# Substitutions in a minibinder against ribonuclease VapC

The target is ribonuclease VapC from Xanthomonadaceae.

Target sequence: MKQRNGVLVDTCALIAFVNVVDPHHECATAYIEAAIQQQVPLYVSALTVAEFSNRQEFASIDQSVFIVEGFEAPEAALAGRMDAALTRDPSDHRVSLKVDVMLIAHAEKIGVTGILTCDHQLSKHCDRLRALNLTAVHPILTTQPFVPEKVHDPAVQGLLSPPPVH

Starting binder sequence: MKLTRAQLRINAKQKYQHALNKALDKLATGEATLEQVGERMEAAGRKIARDVPGIKDPDELEEILQEVVAEKAEELQ

Predicted complex (target, then binder):
Amino acid sequence: MKQRNGVLVDTCALIAFVNVVDPHHECATAYIEAAIQQQVPLYVSALTVAEFSNRQEFASIDQSVFIVEGFEAPEAALAGRMDAALTRDPSDHRVSLKVDVMLIAHAEKIGVTGILTCDHQLSKHCDRLRALNLTAVHPILTTQPFVPEKVHDPAVQGLLSPPPVH
Amino acid sequence: MKLTRAQLRINAKQKYQHALNKALDKLATGEATLEQVGERMEAAGRKIARDVPGIKDPDELEEILQEVVAEKAEELQ
């Protein structure tokens, strides 16, 4: 049976990676390098390509590093189920949810363990969808300290070796 | 980002692994024939040669593919 493996890189993290002046550049780069070093496959959704191409050259997506995946009917169907489940959650606001939900559905269908993102709203949607048992995918946030183990195990709370000797 | 030759070969291998897993899922559901799986793997090799610098030699591509196939066959025993 196929086990979960890989990290999907969303639009903001991909932009951060390719633009050295982005405030998340160092963290996004560190996670991508950690994935390469640990032989964890890196994916980019065609939805992200569409958003990325709004302001960036498609050629900037290094396909020697990233596996670009098409978003198809099975992914869309899951996104619809996820979106429906989230609209019944009273803590949710609808307007920007659909793209995040589609990316989470795509990540789930590929079978990755995590989504590398700078977006706290996507992270909240991941957490809510996991609580609803609609995905096993975890966010890996570039807005938090770098924890290289998250490319394999994104549920890890942080890299804390034994406490420093006092 | 500059990858070493070894890292580029690993990335090429991951692309073959992903393509094979996807093709075998379609074979298992009856959506693809064995011939179509072969066609998908040939297409994956052409894409790797296009996208992964320094991994263009047909003999090397075949070697990587045979590693992937052998590993998958062993996994499925």
């Amino acid at each position: 049976m196929k086990q979960r493996n890989g990290v999907l890189v969303d639009t903001c993290a991909l932009i951060a990676f390719v633009n050295v002046v982005d405030p998340h550049h160092e963290c996004a780069t560190a996670y991508i390098e950690a994935a390469i070093q640990q032989q964890v496959p890196l994916y980019v959704s065609a939805l992200t390509v569409a958003e990325f191409s709004n302001r960036q050259e498609f050629a900037s997506i290094d396909q020697s590093v990233f596996i670009v995946e098409g978003f198809e009917a099975p992914e869309a169907a899951l996104a619809g189920r996820m979106d429906a489940a989230l609209t019944r959650d009273p803590s949710d606001h609808r307007v920007s949810l659909k793209v995040d939900v589609m990316l989470i559905a795509h990540a789930e269908k590929i079978g990755v363990t995590g989504i590398l993102t700078c977006d706290h709203q996507l992270s909240k949607h991941c957490d809510r969808l996991r609580a609803l048992n609609l995905t096993a995918v975890h966010p890996i946030l570039t807005t938090q300290p770098f924890v290289p183990e998250k490319v394999h195990d994104p549920a890890v709370q942080g890299l804390l070796s034994p406490p420093p000797v006092h | 980002m500059k990858l070493t030759r070894a890292q580029l070969r690993i990335n090429a291998k991951q692309k073959y692994q992903h393509a094979l897993n996807k093709a075998l899922d379609k074979l298992a559901t009856g959506e693809a024939t064995l011939e179509q799986v072969g066609e998908r793997m040939e297409a994956a090799g052409r894409k790797i040669a296009r996208d992964v610098p320094g991994i263009k030699d047909p003999d090397e591509l075949e070697e990587i593919l045979q590693e992937v196939v052998a590993e998958k066959a062993e996994e499925l025993q």

All structures and effects on binding described here are computed predictions, not measurements.

## The contact face of helix 1

Trial 1 makes the substitution Ile10Phe in the starting binder, the first incumbent, where Ile10 rests against target Gln39. The result is a predicted loss, and the substitution is dropped. The variant cannot be placed reliably on the target, so a poor fit of the larger ring is only a conjecture.

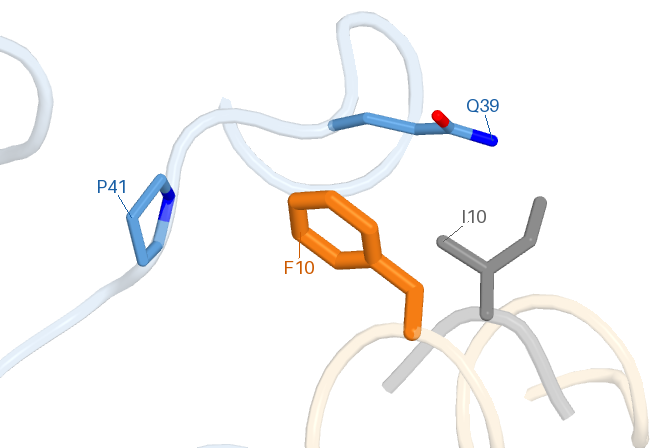
Ile10Phe beside target Gln39 and Pro41, with the old side chain in gray, the new one in orange and target residues in blue. Here and below, any dashes link polar atoms that lie close in one sampled model; a bond that most other predictions lack is treated as absent in the text.

Trial 2, His18Asp, replaces a histidine that hydrogen-bonds to target Tyr43 and Glu69 and lies against both, as well as Ile67. The calculation strongly disfavors it. No dependable complex emerges, but aspartate probably gives up the ring's packing while bringing a negative charge near Glu69.

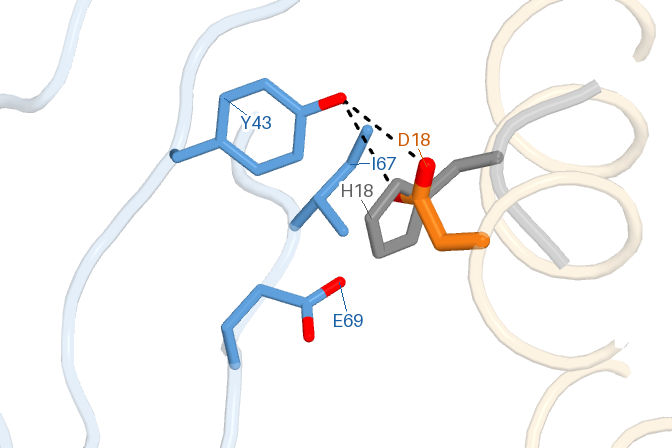
His18Asp with target Tyr43, Ile67 and Glu69.

Binder Lys15 hydrogen-bonds to the backbone of target Gln63 and Phe66 and touches Ser64 and Ile67. With Lys15Trp in trial 3, the modelled interaction gets weaker. The pose is uncertain, though a rigid indole seems unlikely to reach backbone carbonyls as a flexible lysine can.

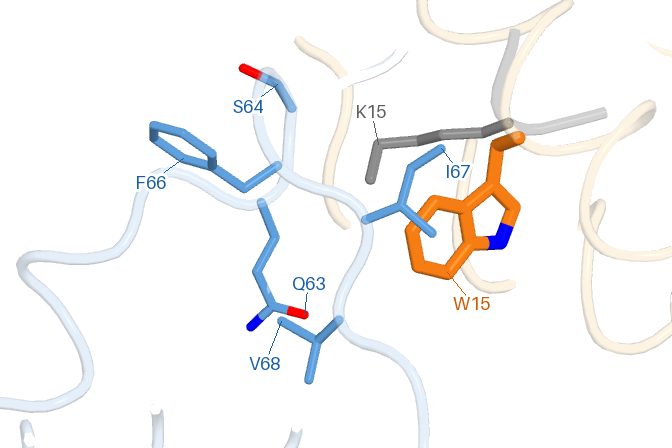
Lys15Trp with target Gln63, Ser64, Phe66, Ile67 and Val68.

Trial 4 changes the same backbone-binding lysine with Lys15Arg. This variant is predicted to bind worse, leaving the starting design as the incumbent. Its contacts cannot be assigned with confidence, but since arginine keeps the charge, the shape of the charged group appears to matter.

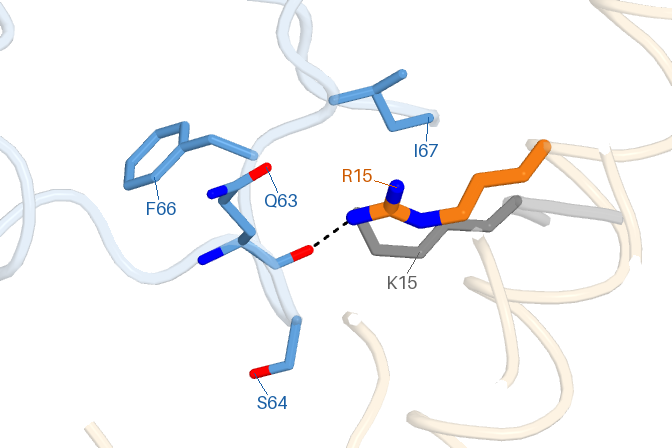
Lys15Arg with target Gln63, Ser64, Phe66 and Ile67.

## The flanks and center of helix 1

Trial 5 introduces Leu27Tyr at a position with no persistent target contact. It yields a predicted gain and becomes the incumbent. Tyr27 has no lasting contact either, so the interface does not explain the result; an effect on the binder's own fold is one possibility.

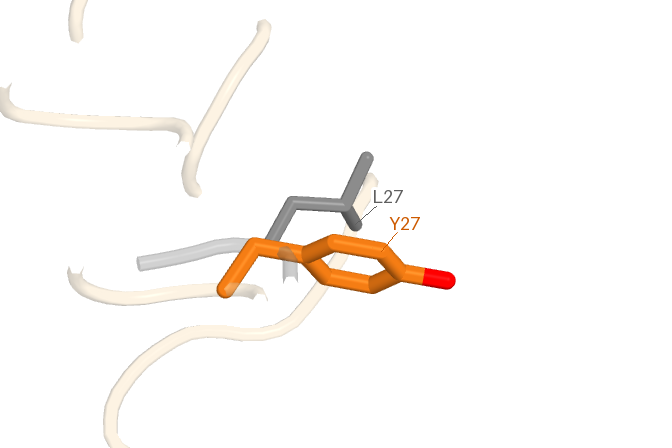
Leu27Tyr, with no target residue near enough to draw.

Trial 6, Lys15Phe, removes the lysine that here touches target Ser64 and bonds to the backbone of Gln63 and Phe66. The predicted loss against the new incumbent is large. No reliable pose is found, but phenylalanine cannot donate those hydrogen bonds, which is a likely cause.

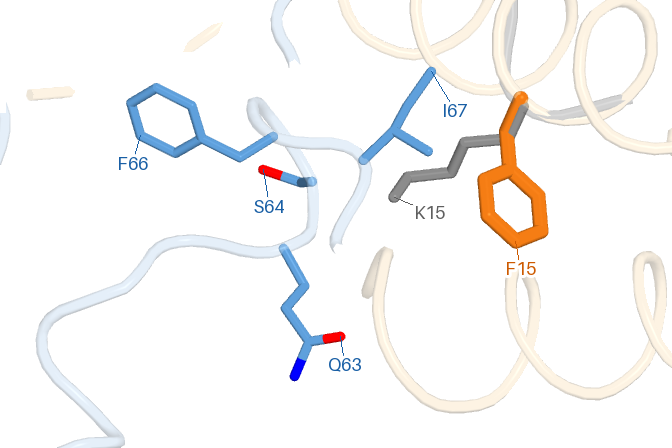
Lys15Phe, overlaid on the earlier design's pose, with target Gln63, Ser64, Phe66 and Ile67.

In trial 7, Leu8Ala shortens a residue that only grazes target Ser64. By the model, the variant is much less likely to bind. Its placement is unresolved, and so faint a contact hardly accounts for the effect. Leu8 may instead support the binder's own packing.

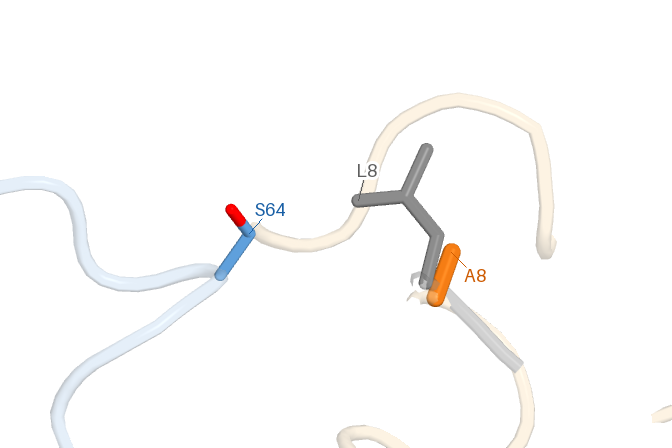
Leu8Ala with target Ser64.

Trial 8 applies His18Leu to the ring seated on target Tyr43, Ile67 and Glu69. The modelled interaction gets much weaker. Without a trustworthy structure, the inference is that a hydrophobic side chain cannot make up for the hydrogen bonds to Tyr43 and Glu69.

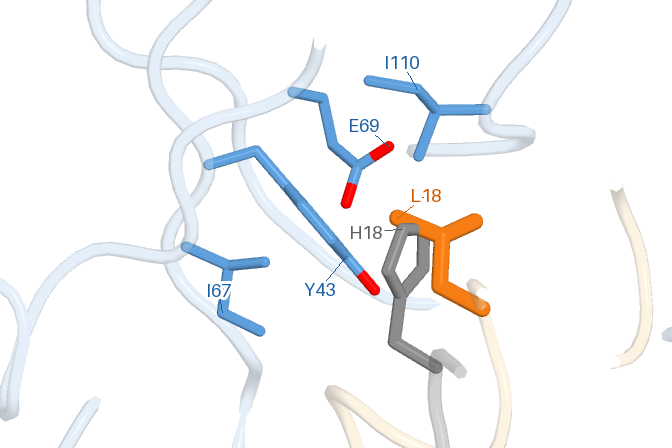
His18Leu with target Tyr43, Ile67, Glu69 and Ile110.

## The N-terminal loop

Binder Leu3 sits against target Ile36 and Val65. Its substitution in trial 9, Leu3Ile, is disfavored by the calculation. Ile3 keeps the Val65 contact but loses Ile36, and binder Lys47 loses its hydrogen bond to target Gln63. Branching closer to the backbone may keep the side chain from spanning this hydrophobic patch.

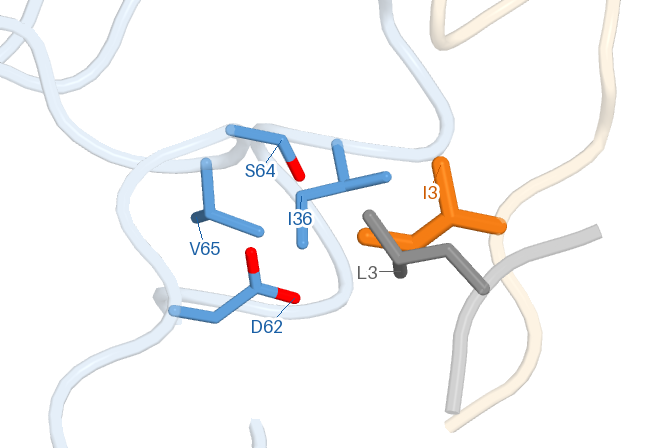
Leu3Ile with target Ile36, Asp62, Ser64 and Val65.

Trial 10, Leu3Phe, alters the same contact with target Ile36 and Val65. Predicted binding is essentially unchanged, and Leu3 stays. Phe3 touches both residues and also target Asp62. Binder Asn11 shifts its hydrogen bond from the backbone of target Ser64 to the side chain, and the Lys47 bond is again lost. Since both position 3 variants lack that bond, contact with Ile36 is a likelier explanation for their difference.

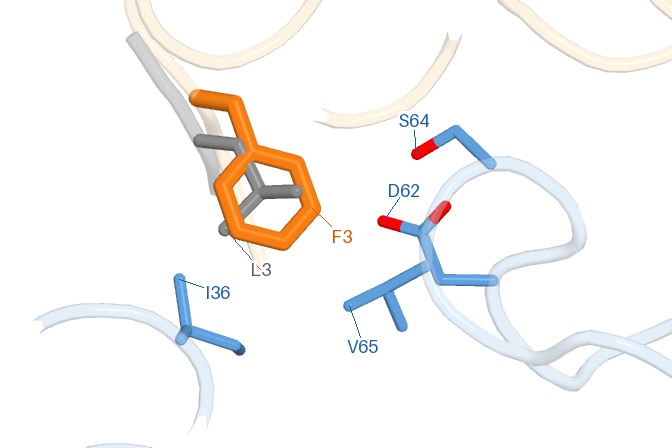
Leu3Phe with target Ile36, Asp62, Ser64 and Val65.

## The target's acidic edge

Trial 11, Lys22Leu, replaces a lysine that forms a salt bridge with target Glu69. The variant is predicted to bind far worse. Leu22 makes no sustained target contact, and binder Lys15 loses its bond to the backbone of target Phe66. Binder His18 picks up target Ile110, while binder Pro53 replaces Val52 against target Ser64. The salt bridge may therefore help position the helix as well as attract the target.

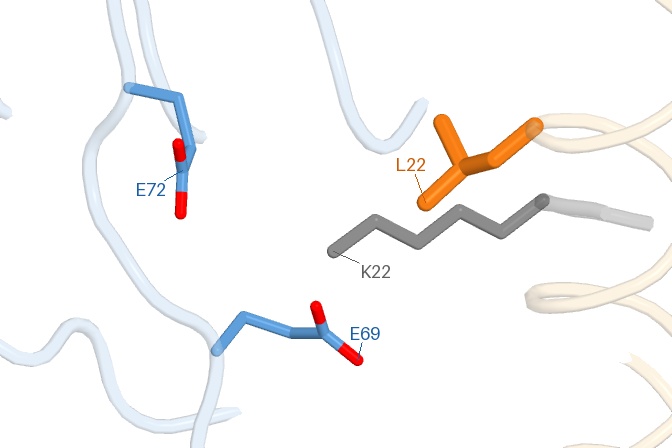
Lys22Leu with target Glu69 and Glu72.

One helical turn along, Lys26 just brushes target Glu72, and trial 12 makes Lys26Arg. The calculation shows no clear preference, so the incumbent still carries only Leu27Tyr. Arg26 does form a salt bridge with Glu72, but at the rim of the interface, competition from water may cancel its benefit.

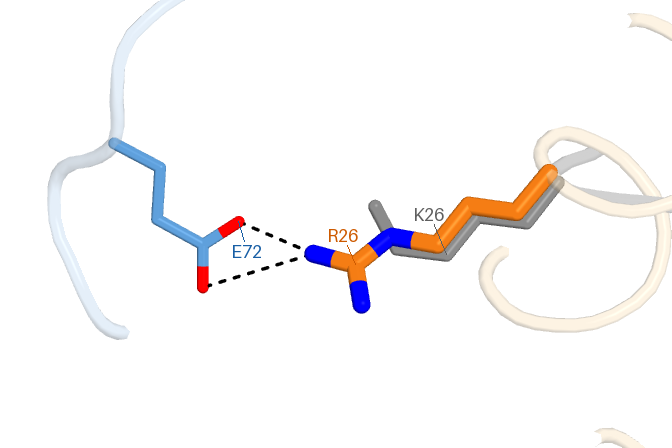
Lys26Arg with target Glu72.

## The middle of helix 1 and neighboring helix 2

Trial 13, Gln14Leu, replaces a glutamine that hydrogen-bonds to the backbone of target Gln39 and leans on Pro41. The predicted gain is large, and Leu27Tyr + Gln14Leu becomes the incumbent. Leu14 gives up the hydrogen bond and nestles against both Gln39 and Pro41. Covering this surface with a nonpolar side chain is probably worth more than a polar bond that requires shedding water.

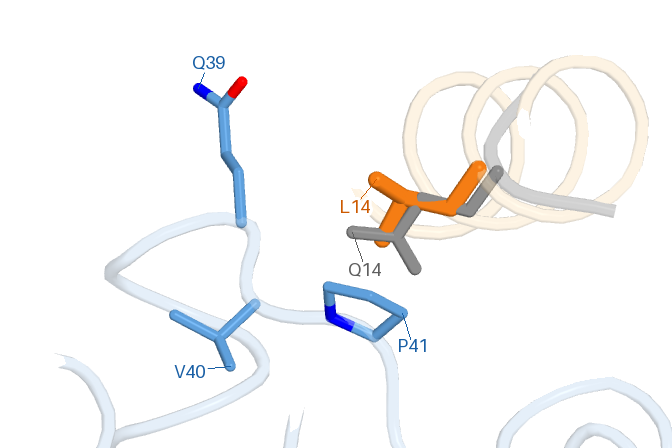
Gln14Leu with target Gln39, Val40 and Pro41.

In trial 14, Ile48Val trims a helix 2 residue that has no consistent target contact. The modelled interaction stays about level, and Ile48 is retained. Val48 likewise does not engage the target. Binder Lys47 loses its bond to target Gln63, again suggesting that this bond contributes little.

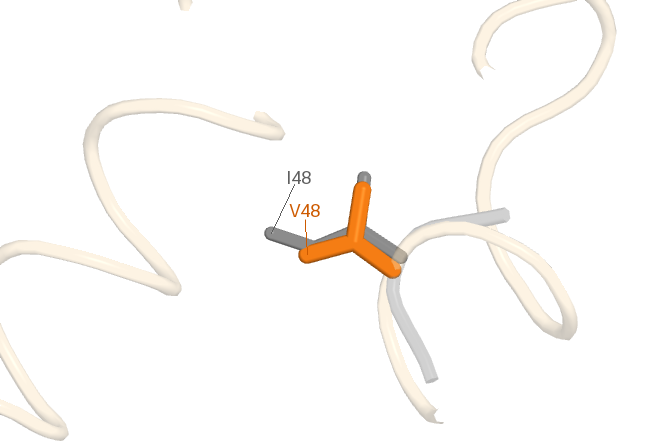
Ile48Val, with no target residue close enough to show.

Trial 15, His18Lys, returns to the histidine contacting target Tyr43, Ile67 and Glu69. A large predicted loss follows. The model settles on no convincing pose, although lysine could in principle pair with Glu69. Together with the aspartate and leucine variants, this suggests that the site prefers a compact ring able both to pack and to hydrogen-bond.

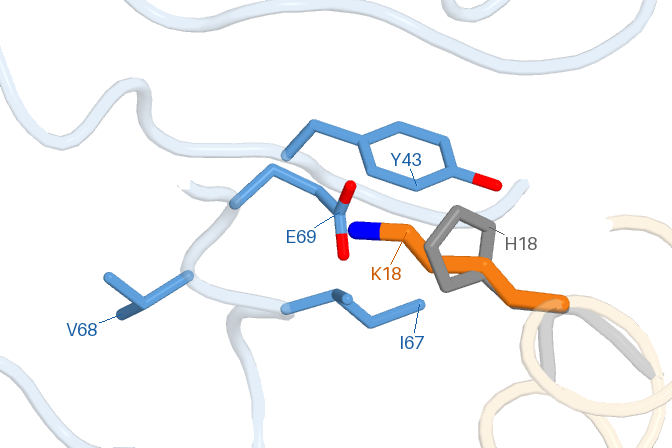
His18Lys, overlaid on the earlier design's pose, with target Tyr43, Ile67, Val68 and Glu69.

Trial 16 makes Lys15Arg in the current incumbent, where Lys15 bonds to the backbone of target Gln63 and Phe66 and contacts Ser64 and Ile67. It is strongly disfavored by the calculation and is not kept. Arg15 retains only the Gln63 backbone bond. Binder Leu14, His18 and Lys47 lose contacts with target Gln39, Ile67 and Gln63, respectively, while binder Pro53 meets target Ser64. The broader guanidinium group plausibly displaces the helix, consistent with the predicted losses for every bulkier residue tried here.

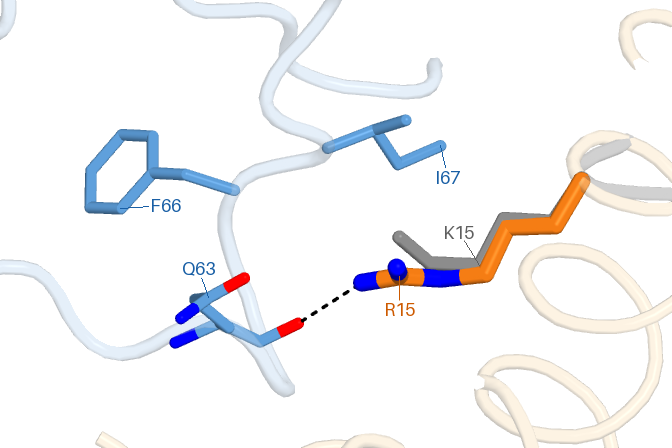
Lys15Arg, with the old binder overlaid on the new pose, beside target Gln63, Phe66 and Ile67.

## The whole interface

The best design is Gln14Leu + Leu27Tyr. It is predicted to bind far better than the start, and its interface is modelled with confidence.

Final binder sequence: MKLTRAQLRINAKLKYQHALNKALDKYATGEATLEQVGERMEAAGRKIARDVPGIKDPDELEEILQEVVAEKAEELQ

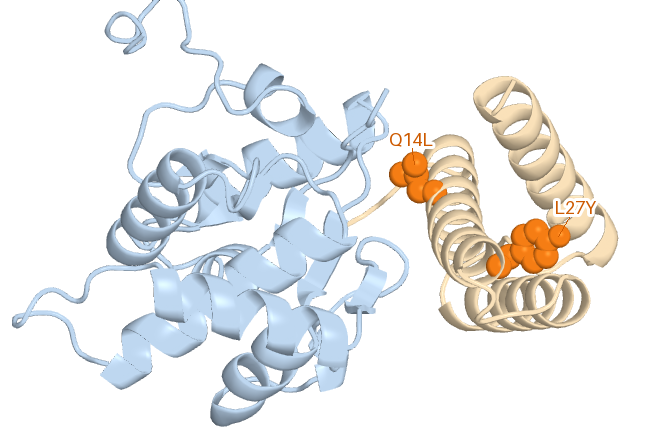
The final complex, with the target in pale blue, the binder in pale orange and the substituted side chains Leu14 and Tyr27 as orange spheres.

The predictions favor a binder whose first helix presents specific polar groups. Lys15 reaches the backbone of target Gln63 and Phe66, His18 fits against target Tyr43, Ile67 and Glu69, and Lys22 pairs with Glu69. Beside these, they favor nonpolar packing: leucine at position 14 against target Gln39 and Pro41, and leucine or phenylalanine at position 3 against target Ile36. Binder Met1 covers target Phe17, Ile32, Glu33 and Ile36, although its importance is untested. Leu8 and Tyr27 are also preferred, for reasons that target contacts do not reveal.

By the model, the changes to avoid are aromatic residues or arginine at binder position 15, charged or aliphatic replacements for His18, leucine at 22, alanine at 8, isoleucine at 3 and phenylalanine at 10. An added salt bridge to target Glu72 brings no clear predicted gain, and the hydrogen bond from binder Lys47 appears dispensable.